The surface that this antibody Fv covers on a bacterial acyl carrier protein is a stretch of loops and short helices, crowded with acidic side chains and interrupted by an asparagine, a histidine, an arginine and a few hydrophobic groups.

The target sequence is: MTHDELFSKVKEILVKDFEIDEADVVPEAHLVNDLDLDSIDFIDLVVKTKEFIPGRIDPEIFKSVRTVEDAVTTLLPYTEQ

The starting Fv is: VH: QVQLQQSGPELVRPGASVKMSCKASGYTSKSISIHWVKQRPGQALEWIGMIFLKRGTTTLNQKFRGKATLNVDKSSNTAYMQLSSLTSEDSAVYYCARQKYGVLYWGQGTTLTVSS VL: DIQMTQSPASLSASVGETVTITCRASENINSFLTWYQQKQGKSPQLLVYNANKLAEGVPSRFSGSGSGTQFSLKINSLQPEDFGGYFCQHYYDNPYTFGGGTKLEVK

Here is the predicted structure of the unmutated complex.
Amino acid sequence: MTHDELFSKVKEILVKDFEIDEADVVPEAHLVNDLDLDSIDFIDLVVKTKEFIPGRIDPEIFKSVRTVEDAVTTLLPYTEQ
Amino acid sequence: QVQLQQSGPELVRPGASVKMSCKASGYTSKSISIHWVKQRPGQALEWIGMIFLKRGTTTLNQKFRGKATLNVDKSSNTAYMQLSSLTSEDSAVYYCARQKYGVLYWGQGTTLTVSS
Amino acid sequence: DIQMTQSPASLSASVGETVTITCRASENINSFLTWYQQKQGKSPQLLVYNANKLAEGVPSRFSGSGSGTQFSLKINSLQPEDFGGYFCQHYYDNPYTFGGGTKLEVK
Repeated sequence: MTHDELFSKVKEILVKDFEIDEADVVPEAHLVNDLDLDSIDFIDLVVKTKEFIPGRIDPEIFKSVRTVEDAVTTLLPYTEQ
Repeated sequence: QVQLQQSGPELVRPGASVKMSCKASGYTSKSISIHWVKQRPGQALEWIGMIFLKRGTTTLNQKFRGKATLNVDKSSNTAYMQLSSLTSEDSAVYYCARQKYGVLYWGQGTTLTVSS
Repeated sequence: DIQMTQSPASLSASVGETVTITCRASENINSFLTWYQQKQGKSPQLLVYNANKLAEGVPSRFSGSGSGTQFSLKINSLQPEDFGGYFCQHYYDNPYTFGGGTKLEVK
């Protein structure tokens, strides 16, 4: 899966399942301080990505994630397994 | 273009409390966070915390716990900050700022003077 | 908390000179750093975000650089309107913290 394909899928989840305005979902947006996502929302986001990410994901990989772009780049290697 | 309008200057006695306002207008985003910052001459600016206008989700700098309380009136798109148990150390200019993708856009500031 | 160390605290320069202001973060903040200009008695105004991206309407004589823990703001060919206050701020994590500021004065 390419970066742009994964970004689009993450954006779709954020808009559809978290009711975030589509215009606010840009690579630079901070998940907490721009998009108002808490730790429960973040876990739910990871669960929803499992449709296209095989296996279990260790939550520790998200420790340094701050922006939408960080989330996409962190998840991207896992889409190829 | 989002505009922030802060309440006017305050002159208060030590031990009192004060409540400042920050009204947001002209915004189109549903997810607006309002940040509060303290500025004293000769000192670095200090981040007090932030609040989301829509849901009222609040994050406060631990340094200001017990000093500052953040609230929102969703119907008027107005954020409020209350400072309690005022001392001369609280005399400062207080800014509100809206965040857009990590960047702060600042209101005009509210001057607080705490004087005996 | 991440601490921002800004230098110099004050700087004298003439119109036409090139100056550089630096900020050091106590921890890696990637590129999550902004530079603001603040004239006396005025609100801060955005100059640079994401360490090196120039804000809309800011003259190209301003530039930011750096990543990780070391950051710089450079002003080429100073103009009379460039004298005033400057400070950095990180937005990597809460709480946000600010550099101590630099007062840029005409020589």

All structures and changes in binding described here come from computer prediction, with nothing measured at the bench. Numbering runs sequentially along each chain. Binder residues are marked VH or VL, and unmarked residues belong to the target. Each round mutates the incumbent, the best design so far.

Round 1 combines VH T57->A, VL Y91->E and VL Y92->E. The threonine hydrogen-bonds to D36, VL Y91 grazes H30, and VL Y92 lies against R66 while bonding to it through the backbone. The result is a large predicted loss, and the mutations are dropped. The variant cannot be placed reliably on the target. Adding carboxylates opposite an acidic protein is a plausible cause, though the mutations cannot be judged separately.

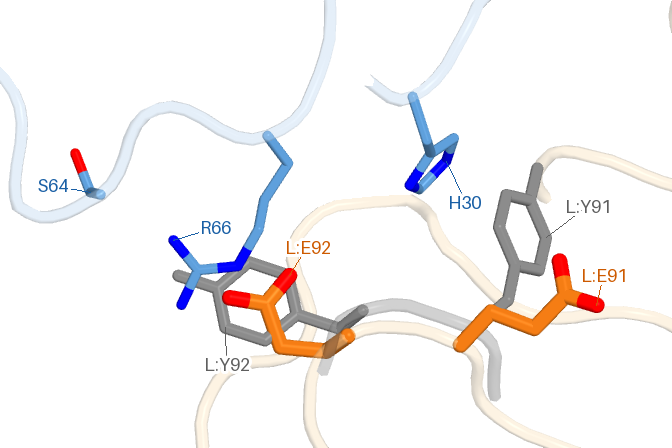
VL Y91->E and VL Y92->E are overlaid on the earlier pose near H30, S64 and R66, with old side chains gray, new ones orange and target residues blue. Dashes in these pictures mark polar contacts in a single prediction; a bond that most other predictions lack is treated as absent in the text.

Round 2 makes VH K30->T in CDR-H1, where the lysine forms a salt bridge with D21. Predicted affinity is higher, and the variant becomes the incumbent. Threonine keeps the same partner through a hydrogen bond, perhaps at less cost than holding a long, flexible lysine in place.

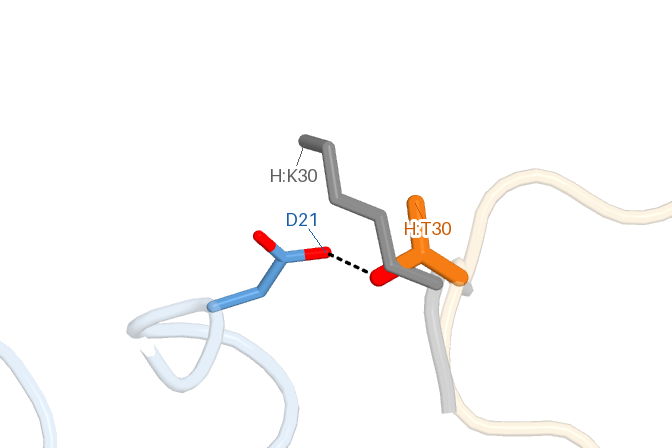
VH K30->T is shown beside D21.

Round 3 tries VH K54->H in CDR-H2, replacing a lysine with no lasting partner on the target. The variant underperforms badly in silico and is set aside. Histidine finds no partner either, and neighboring VH R55 loses its hydrogen bond to the D36 backbone. That loss and the reduced positive charge may contribute, but the contacts hardly explain so large an effect.

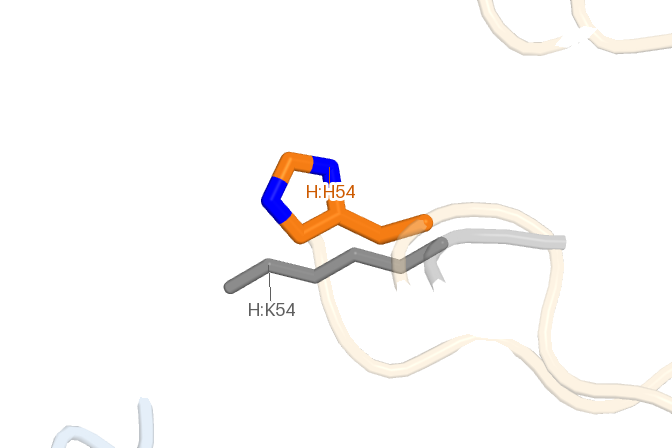
VH K54->H is shown with no target residue near enough to draw.

Round 4 joins VH H35->R, VH K54->H and VL N30->R. Neither original VH residue has a steady contact, and VL N30 only brushes S64. Together they are predicted to boost binding, and all three enter the incumbent.

The Fv shifts on the target. VH R35 hydrogen-bonds to the backbone and side chain of N33, VH H54 bonds to D41, and VL R30 reaches the S64 backbone while pairing with D70. VH S33 trades the N33 backbone for D36, and VH M50 moves from N33 to V32. Arginine suits such an oxygen-rich surface, although this round credits no single mutation. The histidine that fares poorly alone now has a partner, suggesting that its value depends on the pose.

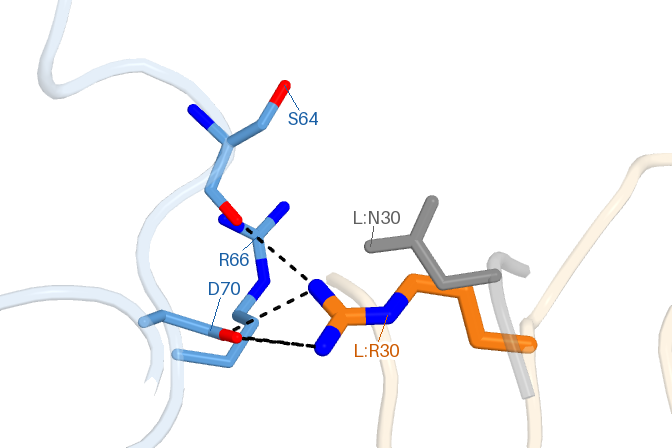
VL N30->R is shown with S64, R66 and D70.

In round 5, VH Q99->N shortens a CDR-H3 side chain that lightly touches N33 and D34. The mutation is predicted to be harmful, so glutamine stays. Asparagine does bond to D34, but the pose moves, bringing CDR-H1 new bonds to D21 and D24 while VH S33 releases D36. The new contacts apparently do not repay those given up.

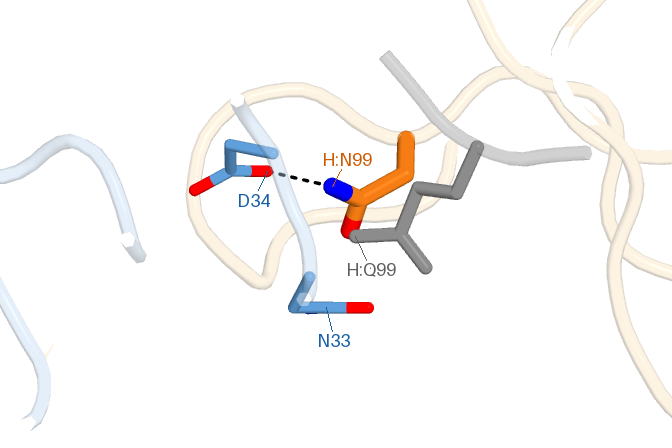
VH Q99->N is shown next to N33 and D34.

Round 6 brings VH F52->I, VH Y101->W and VL D93->I. The phenylalanine covers V32, D36, L37 and D38. The tyrosine rests on D24, A29 and D34 and bonds to the D24 backbone, while the aspartate pairs with R66. Predicted affinity is far lower, and the incumbent stands. No dependable pose emerges. Reshaping both aromatic contacts while removing a salt bridge probably disturbs too much at once.

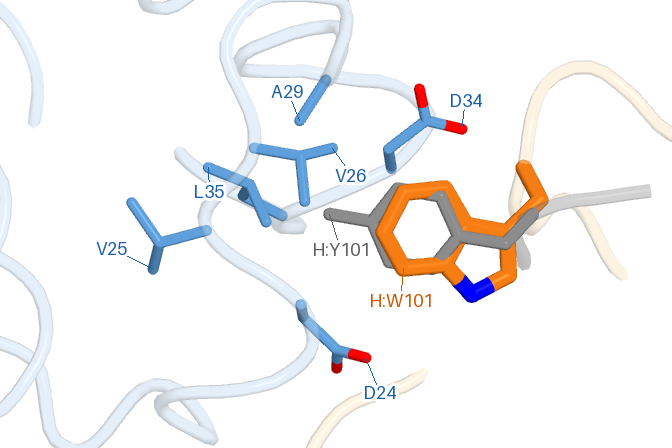
VH Y101->W is shown among D24, V26, A29 and D34.

Round 7 tests VH S33->K, at a serine that bonds to D36 through both its backbone and its hydroxyl. This is predicted to diminish binding sharply and is discarded. The Fv no longer settles into a clear position. Although lysine complements aspartate in charge, it likely lacks room where the backbone approaches the target so closely.

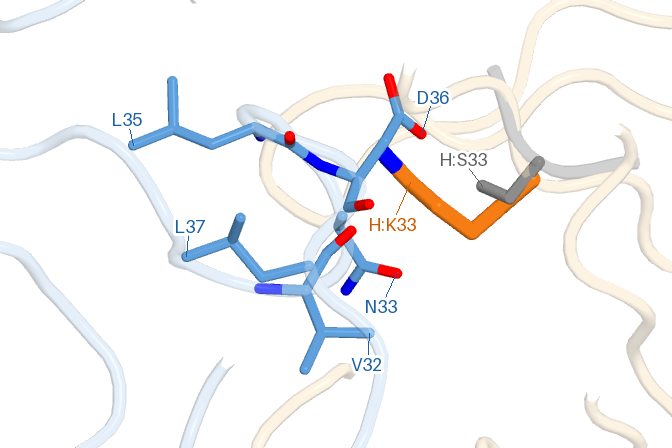
VH S33->K is overlaid on the earlier pose near V32, N33, L35, D36 and L37.

Round 8 makes VL Y96->W in CDR-L3, where tyrosine skims H30, V32 and N33. The variant underperforms in silico and is not kept. Tryptophan retains only a faint touch on N33, although VH Y101 gains a backbone bond to D34. The larger ring may add bulk without useful packing.

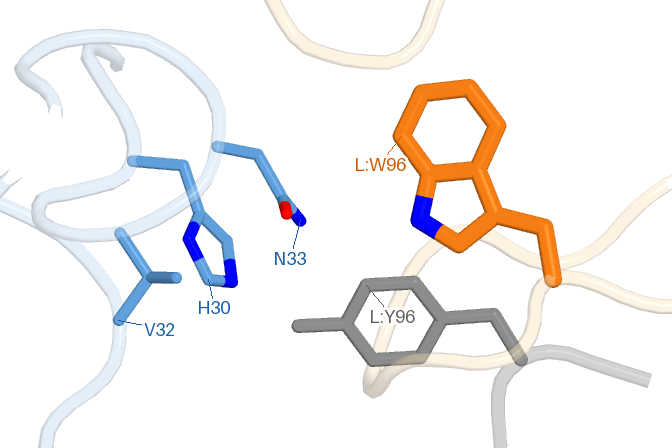
VL Y96->W is shown facing H30, V32 and N33.

Round 9 combines VH S29->R, VH F52->L and VH T57->A. The serine has no stable contact, the phenylalanine spans V32 and D36 through D38, and the threonine now bonds to and rests against D38. A large predicted loss leaves the incumbent in place. Arginine gains a salt bridge with D36, but leucine misses V32 and L37, alanine cannot hydrogen-bond to D38, and VH H54 loses D41. A poorer fit across CDR-H2 seems to outweigh the added charge pair.

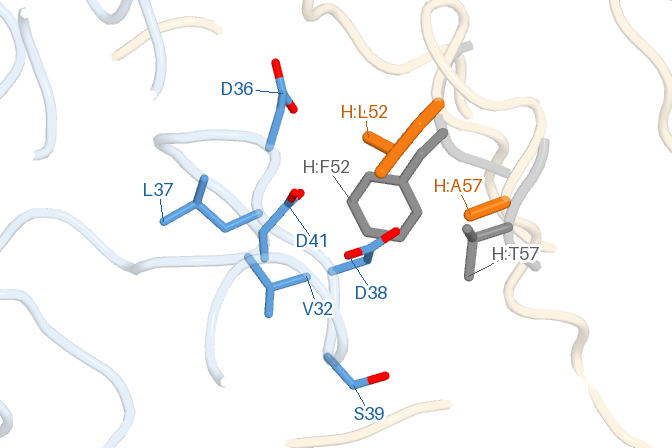
VH F52->L and VH T57->A are shown with V32, D36, L37, D38 and D41.

In round 10, VH R35->Q replaces the arginine that holds the backbone and side chain of N33. Predicted affinity is lower, and arginine is retained. Glutamine makes no lasting contact, and the pose shifts much as in round 5, with CDR-H1 gaining bonds to D21 and D24 while VH S33 loses D36. Since neither histidine nor glutamine engages the target from here, the reach of arginine probably helps set the pose.

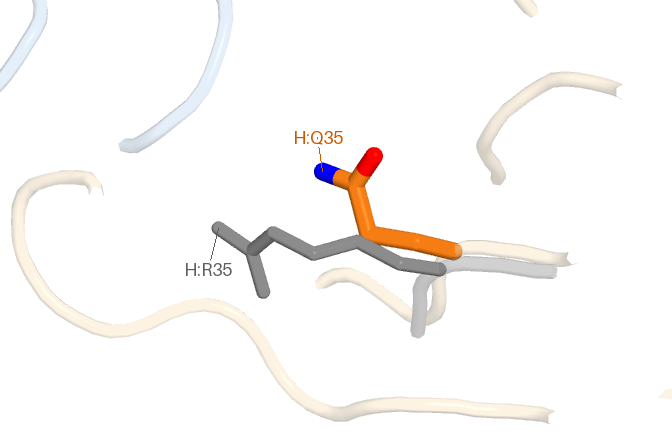
VH R35->Q is shown with the old binder overlaid on the new pose and no target residue close enough to draw.

Round 11 applies VH R55->L, VH Y101->F and VL Y91->L. The arginine forms salt bridges with D38 and D41 and leans on I40. VH Y101 contacts D24, A29 and D34, and VL Y91 lies on H30 with a backbone bond to it. The set is predicted to be harmless but brings no advantage, so it is not adopted.

VH L55 keeps the I40 contact, VH F101 preserves the ring's packing, and VL L91 makes a backbone bond to N33. VH T30 also gains contact with E19, as does VL Y96 with N33. Either the lost salt bridges and hydroxyl bond matter little, or these gains offset them.

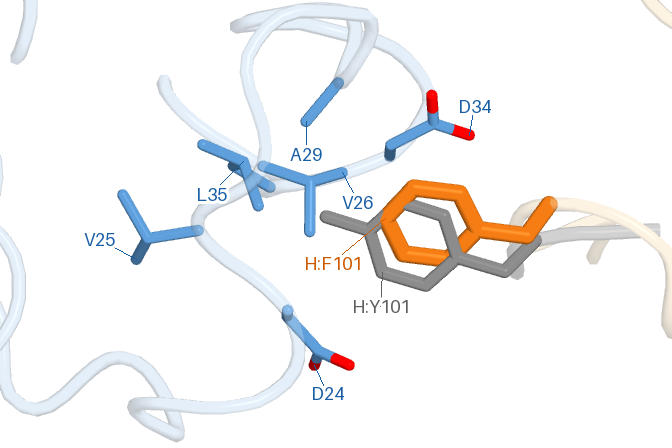
VH Y101->F is shown among D24, V26, A29 and D34.

Round 12 tries VL Y96->L, again replacing the tyrosine that skims H30, V32 and N33. The variant outperforms the incumbent in silico and takes its place. Leucine itself scarcely reaches N33, and VH M50 leaves V32. However, VH Q99 now bonds to D34, VH Y101 meets E28, and the VL Y91 backbone bonds to N33. With leucine ahead of tyrosine and tryptophan behind, a smaller side chain plausibly lets the neighboring residues settle closer.

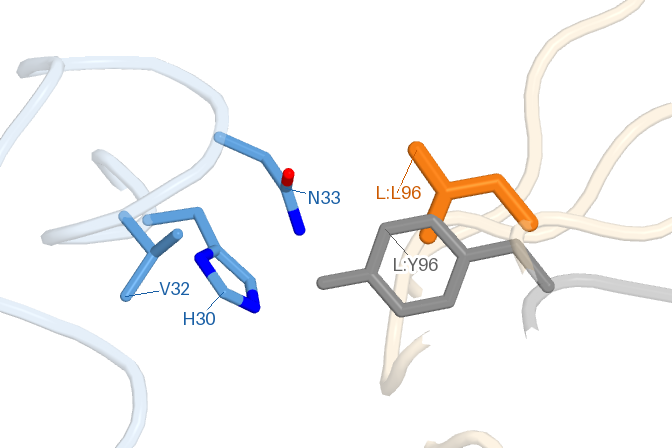
VL Y96->L is shown facing H30, V32 and N33.

Round 13 makes VL F32->M in CDR-L1, where the ring sits against H30, R66 and T67. The outcome is a predicted loss, and phenylalanine remains. Methionine touches only H30, and VL Y91 loses its packing against N33. A broad, flat ring seems to bridge this patch better than a flexible chain.

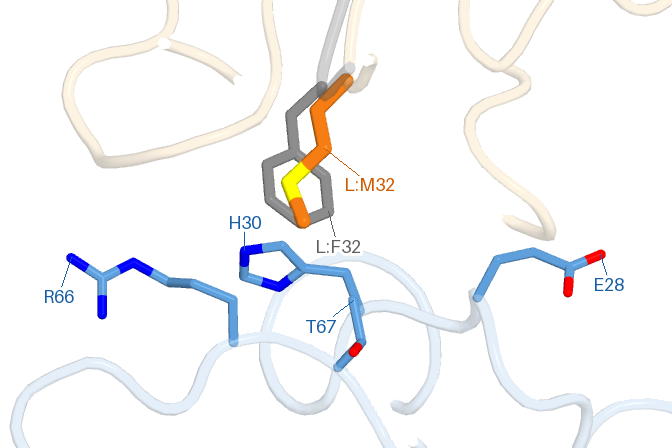
VL F32->M is shown with E28, H30, R66 and T67.

In round 14, VL D93->E lengthens the acid that pairs with R66. This is predicted to diminish binding, so aspartate stays. The salt bridge survives and VH M50 regains V32, which leaves the result unexplained by contacts. The extra flexibility of glutamate may carry a cost.

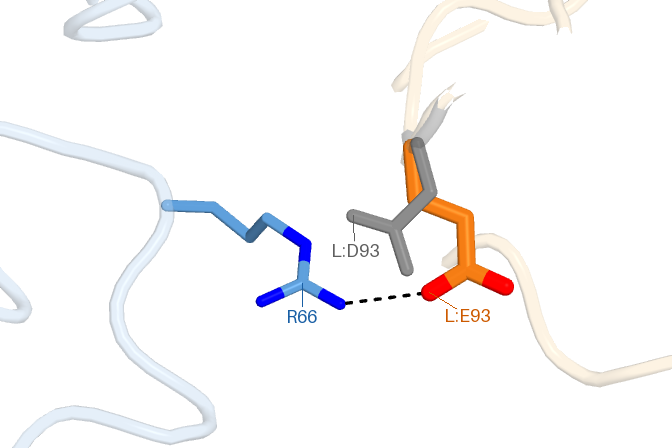
VL D93->E is shown opposite R66.

Round 15 tests VH S31->I, at a serine that hydrogen-bonds to the D36 backbone. Predicted affinity is essentially unchanged, and the incumbent holds. Isoleucine nestles against F18 and D36, and VH S33 adds packing on D36, so nonpolar contact appears to compensate for the missing bond.

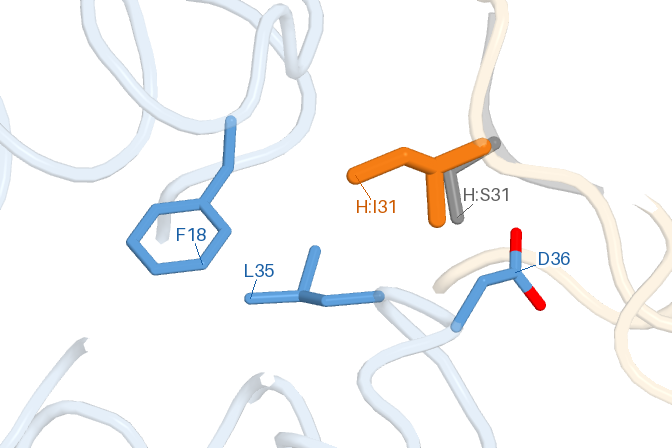
VH S31->I is shown near F18, L35 and D36.

The best design overall is the one from round 12, which carries VH K30->T, VH H35->R, VH K54->H, VL N30->R and VL Y96->L. It far outperforms the starting Fv in silico, and its interface is modelled with confidence.

Its sequence is: VH: QVQLQQSGPELVRPGASVKMSCKASGYTSTSISIRWVKQRPGQALEWIGMIFLHRGTTTLNQKFRGKATLNVDKSSNTAYMQLSSLTSEDSAVYYCARQKYGVLYWGQGTTLTVSS VL: DIQMTQSPASLSASVGETVTITCRASENIRSFLTWYQQKQGKSPQLLVYNANKLAEGVPSRFSGSGSGTQFSLKINSLQPEDFGGYFCQHYYDNPLTFGGGTKLEVK

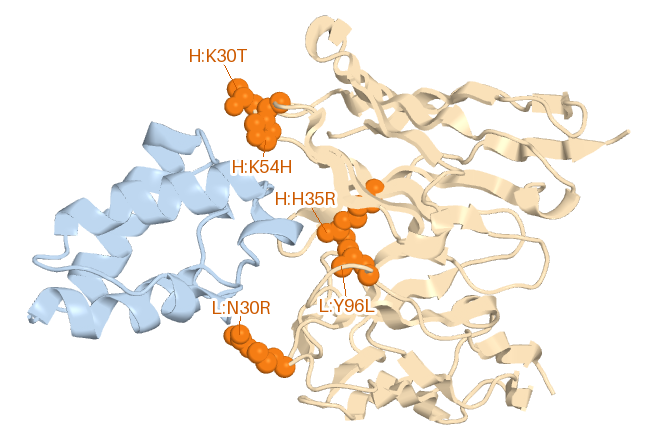
The whole final complex is shown with the target pale blue, the binder pale orange and the side chains that differ from the start as orange spheres.

On this target, the predictions favor well-placed hydrogen-bond donors along the stretch from N33 to D36. That means a long arginine at VH 35 for N33, a small serine at VH 33 for D36, and glutamine at VH 99 for D34. Around this center they favor aromatic rings: VH F52 over D36 through D38, VH Y101 over V26, E28 and A29, and VL F32 across H30, R66 and T67. A compact leucine is preferred at VL 96. At the rim, the favored design has threonine at VH 30, histidine at VH 54 facing D41, arginine at VL 30 facing D70, and VL Y92 and VL D93 engaging R66. VH 31 tolerates isoleucine, and VH 55, VH 101 and VL 91 accept more hydrophobic replacements, at least together.

The predictions argue against added bulk at VH 33 or VL 96, against losing the ring at VL 32, and against changing side-chain length at VH 99 or VL 93. Less certainly, because the mutations come in groups, they disfavor acids at VL 91 and VL 92 and aliphatic residues at VH 52. Acidic as the target is, added positive charge is expected to help only where the side chain fits and the surrounding contacts stay intact.